# Mutating a two-helix minibinder against the Prp31 Nop domain

The starting design was a 67-residue minibinder that laid two helices across the Nop domain of the Arabidopsis thaliana U4/U6 small nuclear ribonucleoprotein Prp31 homolog. All structures and binding effects described here were predicted by computation, not measured.

Target sequence: IAPNLSAIVGSAVAAKLMGTAGGLSALAKMPACNVQVLGHKRKNLAGFSSATSQSRVGYLEQTEIYQSTPPGLQARAGRLVAAKSTLAARVDATRGDPLGISGKAFREEIRKKIEKWQE

Starting binder: DDDDDDEQIDILFKLDKEFQSILREIIKQFKKENGGVSEEISEKLDYIFISLSLIFFLLVEEFLKNN

Structure prediction before any mutation:
């Protein structure tokens, strides 16, 4: 299980991220910029993916935090979620904080930052 | 102020990727010079890679908050 990652993205998205990466350890080894784009349906060799609407939806865009964010701020929120999710995955992979306290703190930091952006 | 947050995340992502690239090259060279490594050592190298990636990420994040 990945309690810190799940605290940010939820169990369903956490499972999708880990499944696509090849496990928690593989996810923790990814650069944050690659975590940000997991789940995007893109045919980068063939160039066709820009035409399908499903290719725009990455796994992090399925999180409650992203979905609840006003559309004008979603790009910023997605990048912040990617940064904190990557951090949380690395904490989980090194067995740091098995109670998920760090992950809950990261989720709260994201929420407060998004609220600040709206003021 | 909002532009500072975006710039900080850009810097964080760039340095995270660059640091990991350096670590990967060091580990690759270590394995090459030793004719490969045992599975036990490979697992320890994975743990070290993740731990250093975590620590560096936290240090850069903290540096950006304080400067």
């Amino acid at each position: 299980i990945a309690p810190n990652l799940s605290a940010i993205v939820g169990s369903a998205v956490a499972a999708k991220l880990m499944g696509t990466a090849g496990g928690l350890s593989a996810l923790a080894k990814m650069p944050a910029c690659n975590v940000q784009v997991l789940g995007h349906k893109r045919k980068n060799l063939a160039g066709f993916s820009s035409a399908t609407s499903q290719s725009r939806v990455g796994y992090l865009e399925q999180t409650e935090i992203y979905q609840s964010t006003p559309p004008g701020l979603q790009a910023r929120a997605g990048r912040l979620v990617a940064a904190k999710s990557t951090l949380a995955a690395r904490v989980d992979a090194t067995r740091g904080d098995p109670l998920g306290i760090s992950g809950k703190a990261f989720r709260e930091e994201i929420r407060k930052k998004i609220e600040k952006w709206q003021e | 102020d909002d532009d500072d947050d975006d710039e900080q995340i850009d810097i964080l992502f760039k340095l995270d990727k660059e640091f990991q690239s350096i670590l990967r090259e060091i580990i690759k060279q270590f394995k090459k010079e030793n004719g490969g490594v045992s599975e036990e050592i490979s697992e320890k190298l994975d743990y070290i890679f993740i731990s250093l990636s975590l620590i560096f990420f936290l240090l850069v994040e903290e540096f950006l908050k304080n400067n």

The acidic start of binder helix 1 faced target Arg76 and Arg79, while binder Phe13 lay against target Ala32, Cys33 and Ala83. Helix 2 presented Ile50, Leu54 and Phe57 to a largely nonpolar surface around target Leu87 and the stalk of target Arg90. Each candidate was made from, and compared with, the best design so far, called the reference. Residues below belong to the binder unless marked as the target's.

## Ile9 to Tyr, Lys17 to Tyr, Phe57 to Asp

Ile9 had touched target Arg79 and Leu80, Lys17 target Pro31, and Phe57 target Ala32, Ala83 and Leu87. The mutations were expected to make little difference. Both tyrosines found packing partners, and Asp57 formed a salt bridge with target Arg90, perhaps offsetting the lost ring.

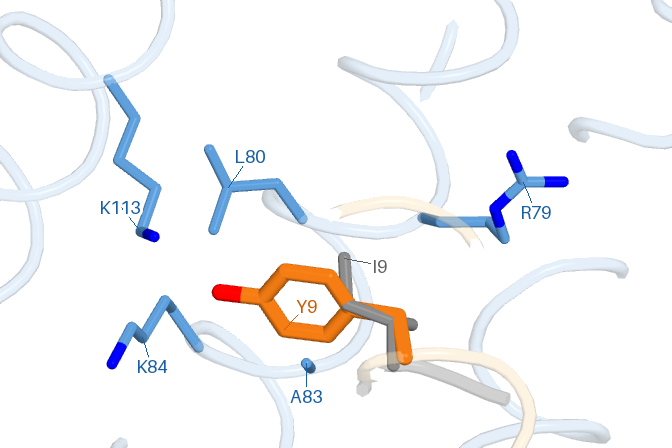
Ile9 (gray) to Tyr (orange), with target Arg79, Leu80 and Ala83 among the residues in blue. The close-ups each come from a single predicted structure, whose polar contacts are dashed; the discussion ignores those that don't recur across predictions.

## Tyr47 to Leu, Ser53 to Gln

On helix 2, Tyr47 had rested on target Thr94, and Ser53 had shared a backbone hydrogen bond with target Arg90. This pair was expected to hurt. Leu47 only grazed the target and Gln53 lost the hydrogen bond; either could have been responsible.

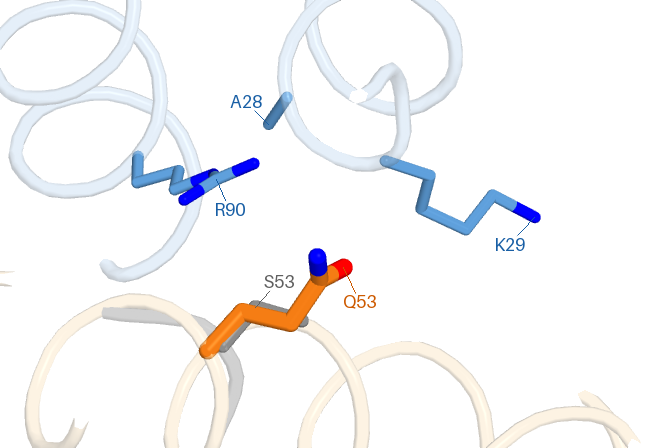
Ser53 to Gln, beside target Ala28, Lys29 and Arg90.

## Ile9 to Glu, Leu12 to Val, Ile50 to Leu

Ile9 had covered target Leu80, Leu12 had brushed target Ala83, and Ile50 had nestled between the target helices bearing Lys29 and Arg90. Together the changes were expected to hurt badly. Glu9 traded packing for a salt bridge with target Arg79, Val12 fell out of contact, and Leu50 lost target Ser25 and Arg90. Poorer nonpolar fit was the likely cost.

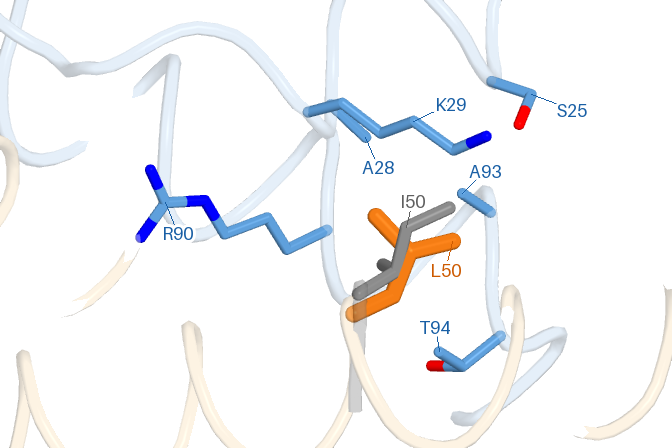
Ile50 to Leu, among target Ser25, Lys29, Arg90 and Thr94.

## Asp5 to Glu, Gln20 to Glu, Phe30 to Tyr

Asp5 had engaged target Lys113 and Trp117, Gln20 had hydrogen-bonded to the backbone of target Lys29, and Phe30 had no steady partner. The combination was expected to hurt. Glu5 moved its salt bridge to target Lys116. Glu20 touched target Pro31 but lost the backbone bond, plausibly because a carboxylate cannot donate to a carbonyl.

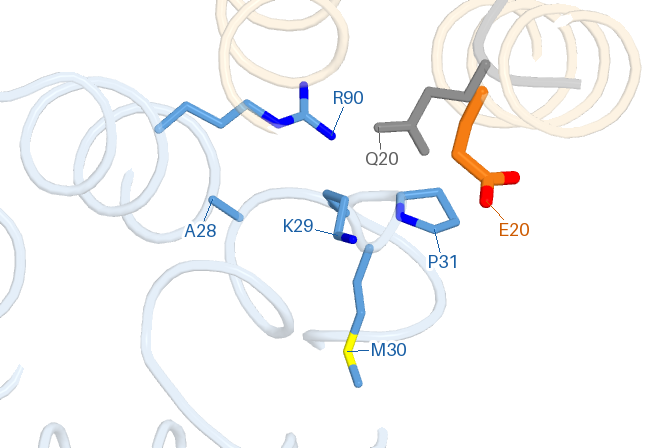
Gln20 to Glu, near target Lys29, Met30 and Pro31.

## Asp2 to Met, Gln20 to Trp, Ser53 to Asp

Asp2 had paired with target Arg76, while Gln20 and Ser53 had hydrogen-bonded to target Lys29 and Arg90. Replacing all three was expected to hurt. Met2 spread over target Leu73, Arg76 and Trp117, and Trp20 kept its hydrogen bond, but Asp53 did not. The added packing apparently failed to repay the lost polar contacts, including Arg24's bond to target Lys29.

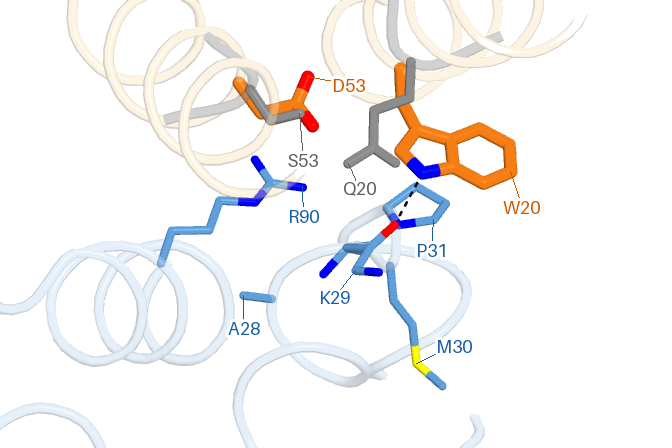
Gln20 to Trp and Ser53 to Asp, around target Lys29, Pro31 and Arg90.

## Asp5 to Glu, Ile9 to Leu, Lys32 to Glu

Along helix 1, Asp5 had bonded to target Lys113 and Trp117, Ile9 had met target Arg79 and Leu80, and Lys32 had lain outside the interface. These mutations were expected to help, and the candidate became the reference. Glu5 kept the salt bridge and packed against target Arg76, Lys113 and Trp117, while Leu9 and Phe13 touched target Arg79. Glutamate's reach, or extra negative charge against a basic surface, may have contributed.

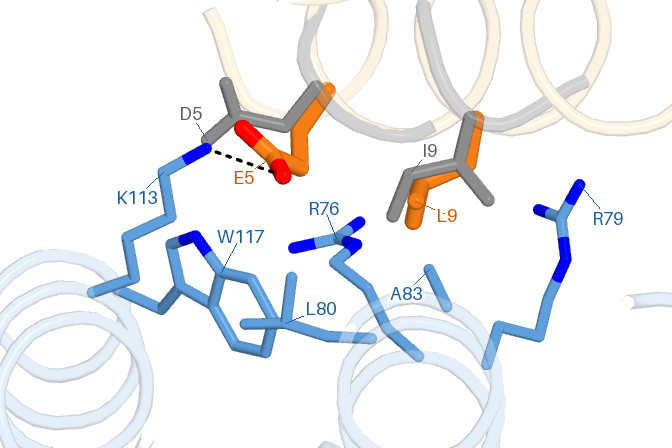
Asp5 to Glu and Ile9 to Leu, with target Arg76, Arg79, Lys113 and Trp117.

## Asp10 to Lys, Tyr47 to Phe

Asp10 had formed a salt bridge with target Arg79, and Tyr47 had leaned on target Thr94. The pair was expected to help slightly and was carried forward. Phe47 preserved the ring contact, and Lys10 lay against target Arg79 despite their like charges. A new salt bridge from Asp3 to target Arg76 may have compensated, although Glu5 lost its own.

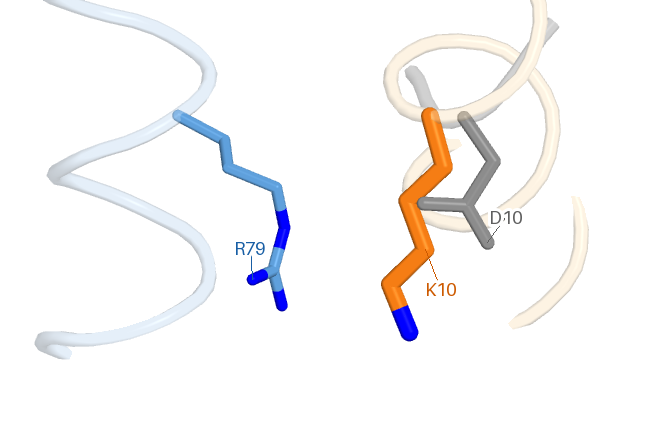
Asp10 to Lys, next to target Arg79.

## Ser51 to Thr, Phe63 to Trp, Lys65 to Ala

Of these helix 2 residues, Ser51 had skimmed target Thr94, and the others had lacked steady contacts. No real change was expected. The interface stayed as it was, consistent with their peripheral positions.

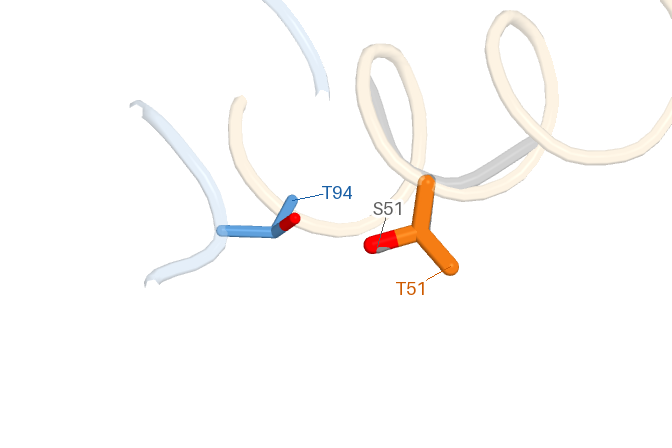
Ser51 to Thr, near target Thr94.

## Asp46 to Glu, Phe47 to Tyr

Asp46 had paired with target Lys29, and Phe47 had touched target Thr94. The swaps were expected neither to help nor to hurt. Both contacts survived, suggesting room for a longer acid and a ring hydroxyl.

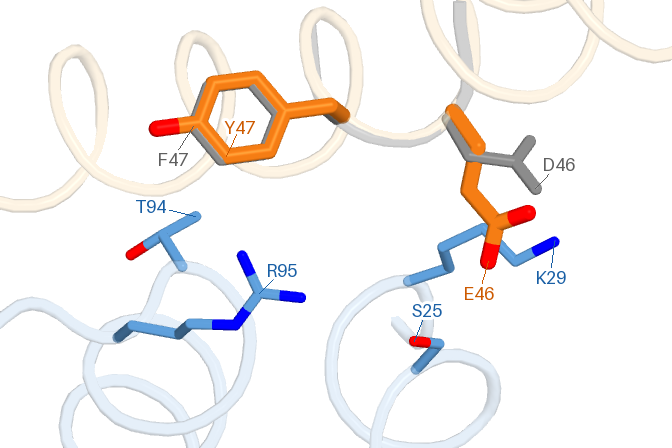
Asp46 to Glu and Phe47 to Tyr, facing target Lys29 and Thr94.

## Gln29 to Arg, Leu45 to Phe, Ser51 to Thr

Gln29 and Leu45 had sat off the interface, with Ser51 at its edge by target Thr94. The expected effect was negligible. None of the replacements gained a contact, and new salt bridges from Asp1 to target Lys116 and Lys65 to target Glu109 apparently added little.

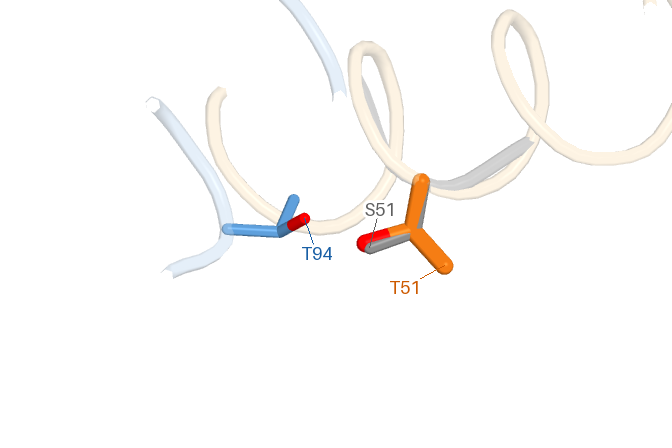
Ser51 to Thr, alongside target Thr94.

## Glu5 to Asp, Asp46 to Glu, Phe57 to Met

Glu5 had bonded to target Trp117 and Asp46 to target Lys29, while Phe57 had covered target Ala32, Ala83 and Leu87. Binding was expected to stay about level. Both acids kept those partners, and Met57 settled against target Ala83, Thr86 and Leu87, its flexible nonpolar chain probably standing in for the ring.

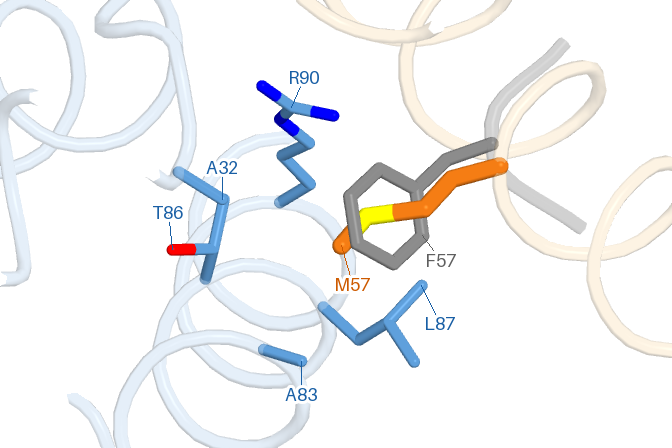
Phe57 to Met, against target Ala83, Thr86 and Leu87.

## Phe13 to Met, Asp46 to Glu

In the reference, Phe13 spanned target Ala32, Cys33, Arg79, Ala82 and Ala83, and Asp46 held target Lys29. This candidate was expected to bind about as well. Glu46 retained the salt bridge, and Met13 still reached target Ala32, Cys33 and Arg79, seemingly filling enough of the site.

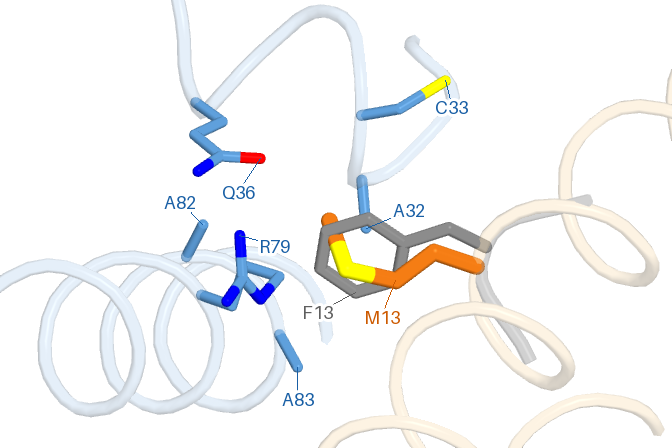
Phe13 to Met, among target Ala32, Cys33, Arg79 and Ala83.

## Lys17 to Phe, Phe47 to Asn, Phe49 to Trp

Lys17 had lain over target Pro31 and Cys33, Phe47 over target Thr94, and Phe49 over target Lys29. The set was expected to hurt slightly. Phe17 and Trp49 kept those partners, but Asn47 scarcely reached its own, and Gln20 and Ser53 lost their hydrogen bonds. Several small losses may have added up.

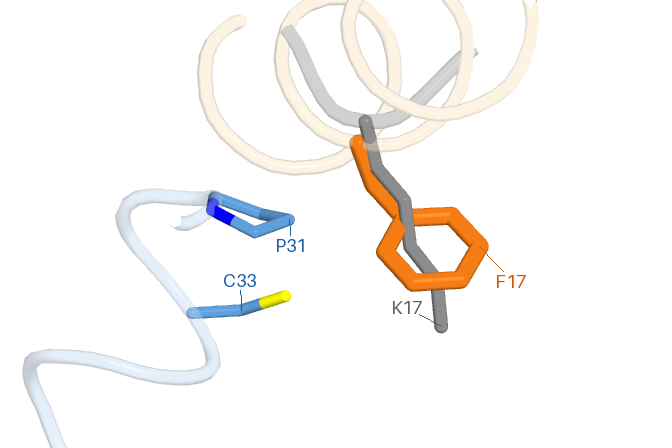
Lys17 to Phe, over target Pro31 and Cys33.

## Asp6 to Lys, Phe49 to Asp

Asp6 had sat against target Arg76 and Arg79, forming a salt bridge with the latter, and Phe49 had flanked target Lys29. These mutations were expected to hurt severely. Lys6 made no lasting contact, Asp3 lost its bridge to target Arg76, and Asp49 hardly met the target. Repulsion from the arginines and lost aromatic packing were both plausible causes.

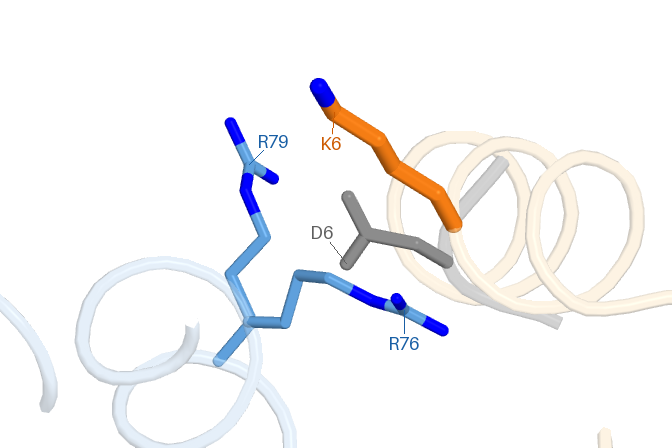
Asp6 to Lys, opposite target Arg76 and Arg79.

## Gln20 to Leu, Asp46 to Gln

Both original residues had held target Lys29, Gln20 by its backbone and Asp46 by its charge. Little change in binding was expected. Leu20 kept only the packing against target Pro31, while Gln46 hydrogen-bonded to target Ser25 and Lys29. Neither original bond seemed indispensable, so the earlier setback with Glu20 may have involved its charge or the accompanying mutations.

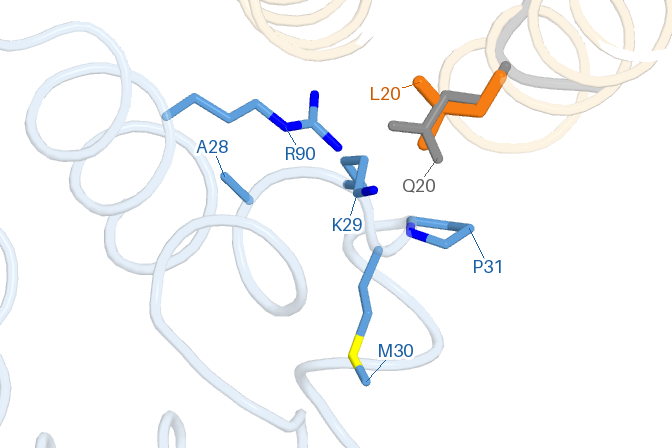
Gln20 to Leu, beside target Lys29 and Pro31.

## Phe13 to Ala, Leu58 to Met, Glu61 to Gln

Phe13 had filled the space between target Cys33 and Ala83, Leu58 had touched target Leu87, and Glu61 had paired with target Lys84. The changes were expected to hurt greatly. Met58 kept its contact and Gln61 substituted a hydrogen bond, but Ala13 merely grazed target Cys33. The vacated space was the likeliest cause, though it was not tested alone.

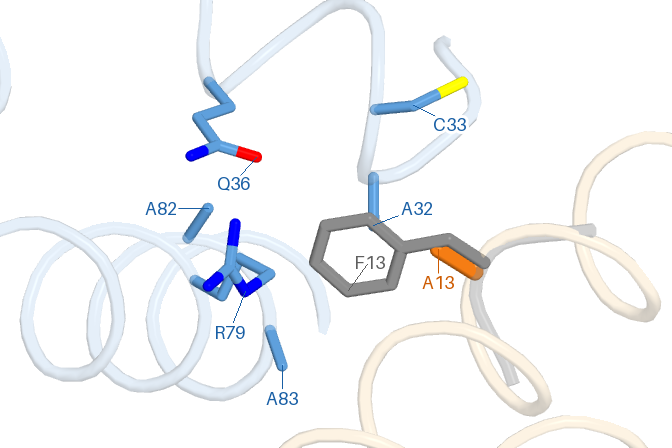
Phe13 to Ala, with target Ala32, Cys33, Arg79 and Ala83.

## Asp1 to Ser, Ile41 to Thr, Phe63 to Trp

Asp1 at the N-terminus, and Ile41 and Phe63 on helix 2, had no steady target partners. Mutating them was expected to help, and this candidate became the reference. The new residues made no steady contacts either, so the interface did not explain the gain.

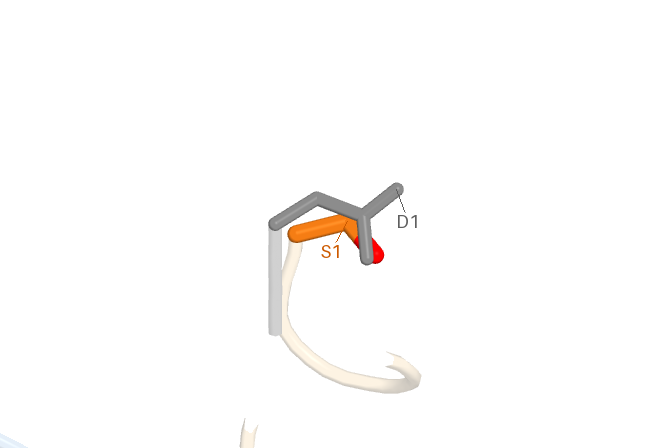
Asp1 to Ser, with no target residue near enough to draw.

## Ile50 to His, Leu54 to His

Ile50 had wedged between two target helices, with Leu54 alongside on target Leu87, Arg90 and Val91. The histidines were expected to hurt substantially. His50 gained a hydrogen bond to target Ser25, but both lost target Arg90, and His54 also lost target Val91. Flat, polar rings probably fitted this surface less well than branched aliphatic chains.

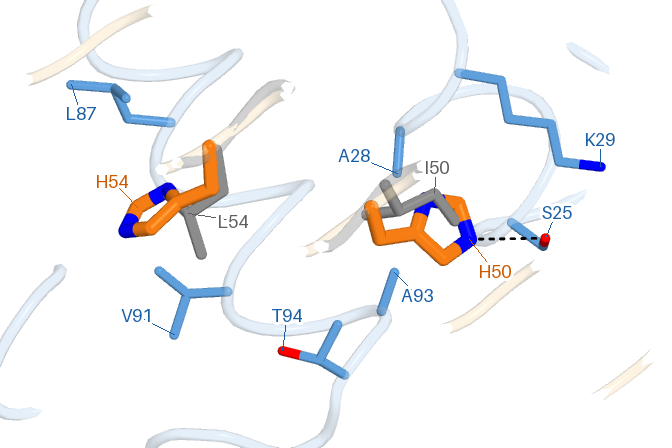
Ile50 to His and Leu54 to His, near target Ser25, Lys29, Leu87 and Val91.

## The final design and what the target favored

The best design combined Asp1 to Ser, Asp5 to Glu, Ile9 to Leu, Asp10 to Lys, Lys32 to Glu, Ile41 to Thr, Tyr47 to Phe and Phe63 to Trp. It was expected to bind far better than the start, with a confidently predicted interface.

Final binder: SDDDEDEQLKILFKLDKEFQSILREIIKQFKEENGGVSEETSEKLDFIFISLSLIFFLLVEEWLKNN

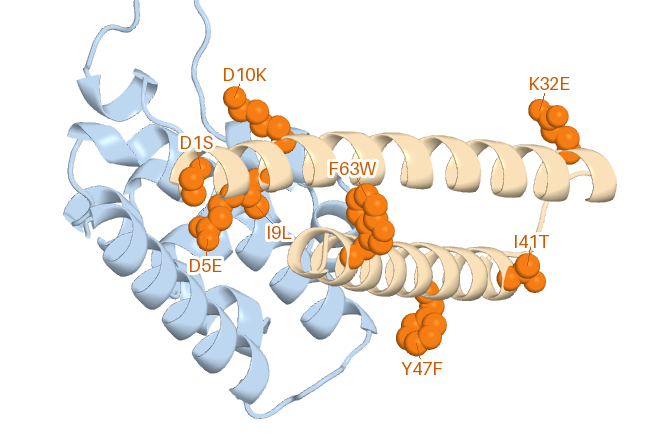
The final complex, with the target pale blue, the binder pale orange and the mutated side chains as orange spheres.

The predictions favored a nonpolar core bordered by acids, although grouped mutations left individual contributions uncertain. The core called for a bulky hydrophobic residue at binder position 13, Ile50 and Leu54 against target Arg90, and aromatic rings at 47 and 49. Position 9 suited a hydrophobic side chain and 53 a small serine, while 57 was more forgiving.

Around that core, the predictions favored acids at binder positions 2, 3, 5 and 6, facing the target's arginines and lysines, and an acid or amide at 46 for target Lys29. The changes to avoid were those seen in the largest predicted losses: a positive charge at 6, acids at 9 or 49, a tiny side chain at 13, and reshaped or polar side chains at 50 and 54.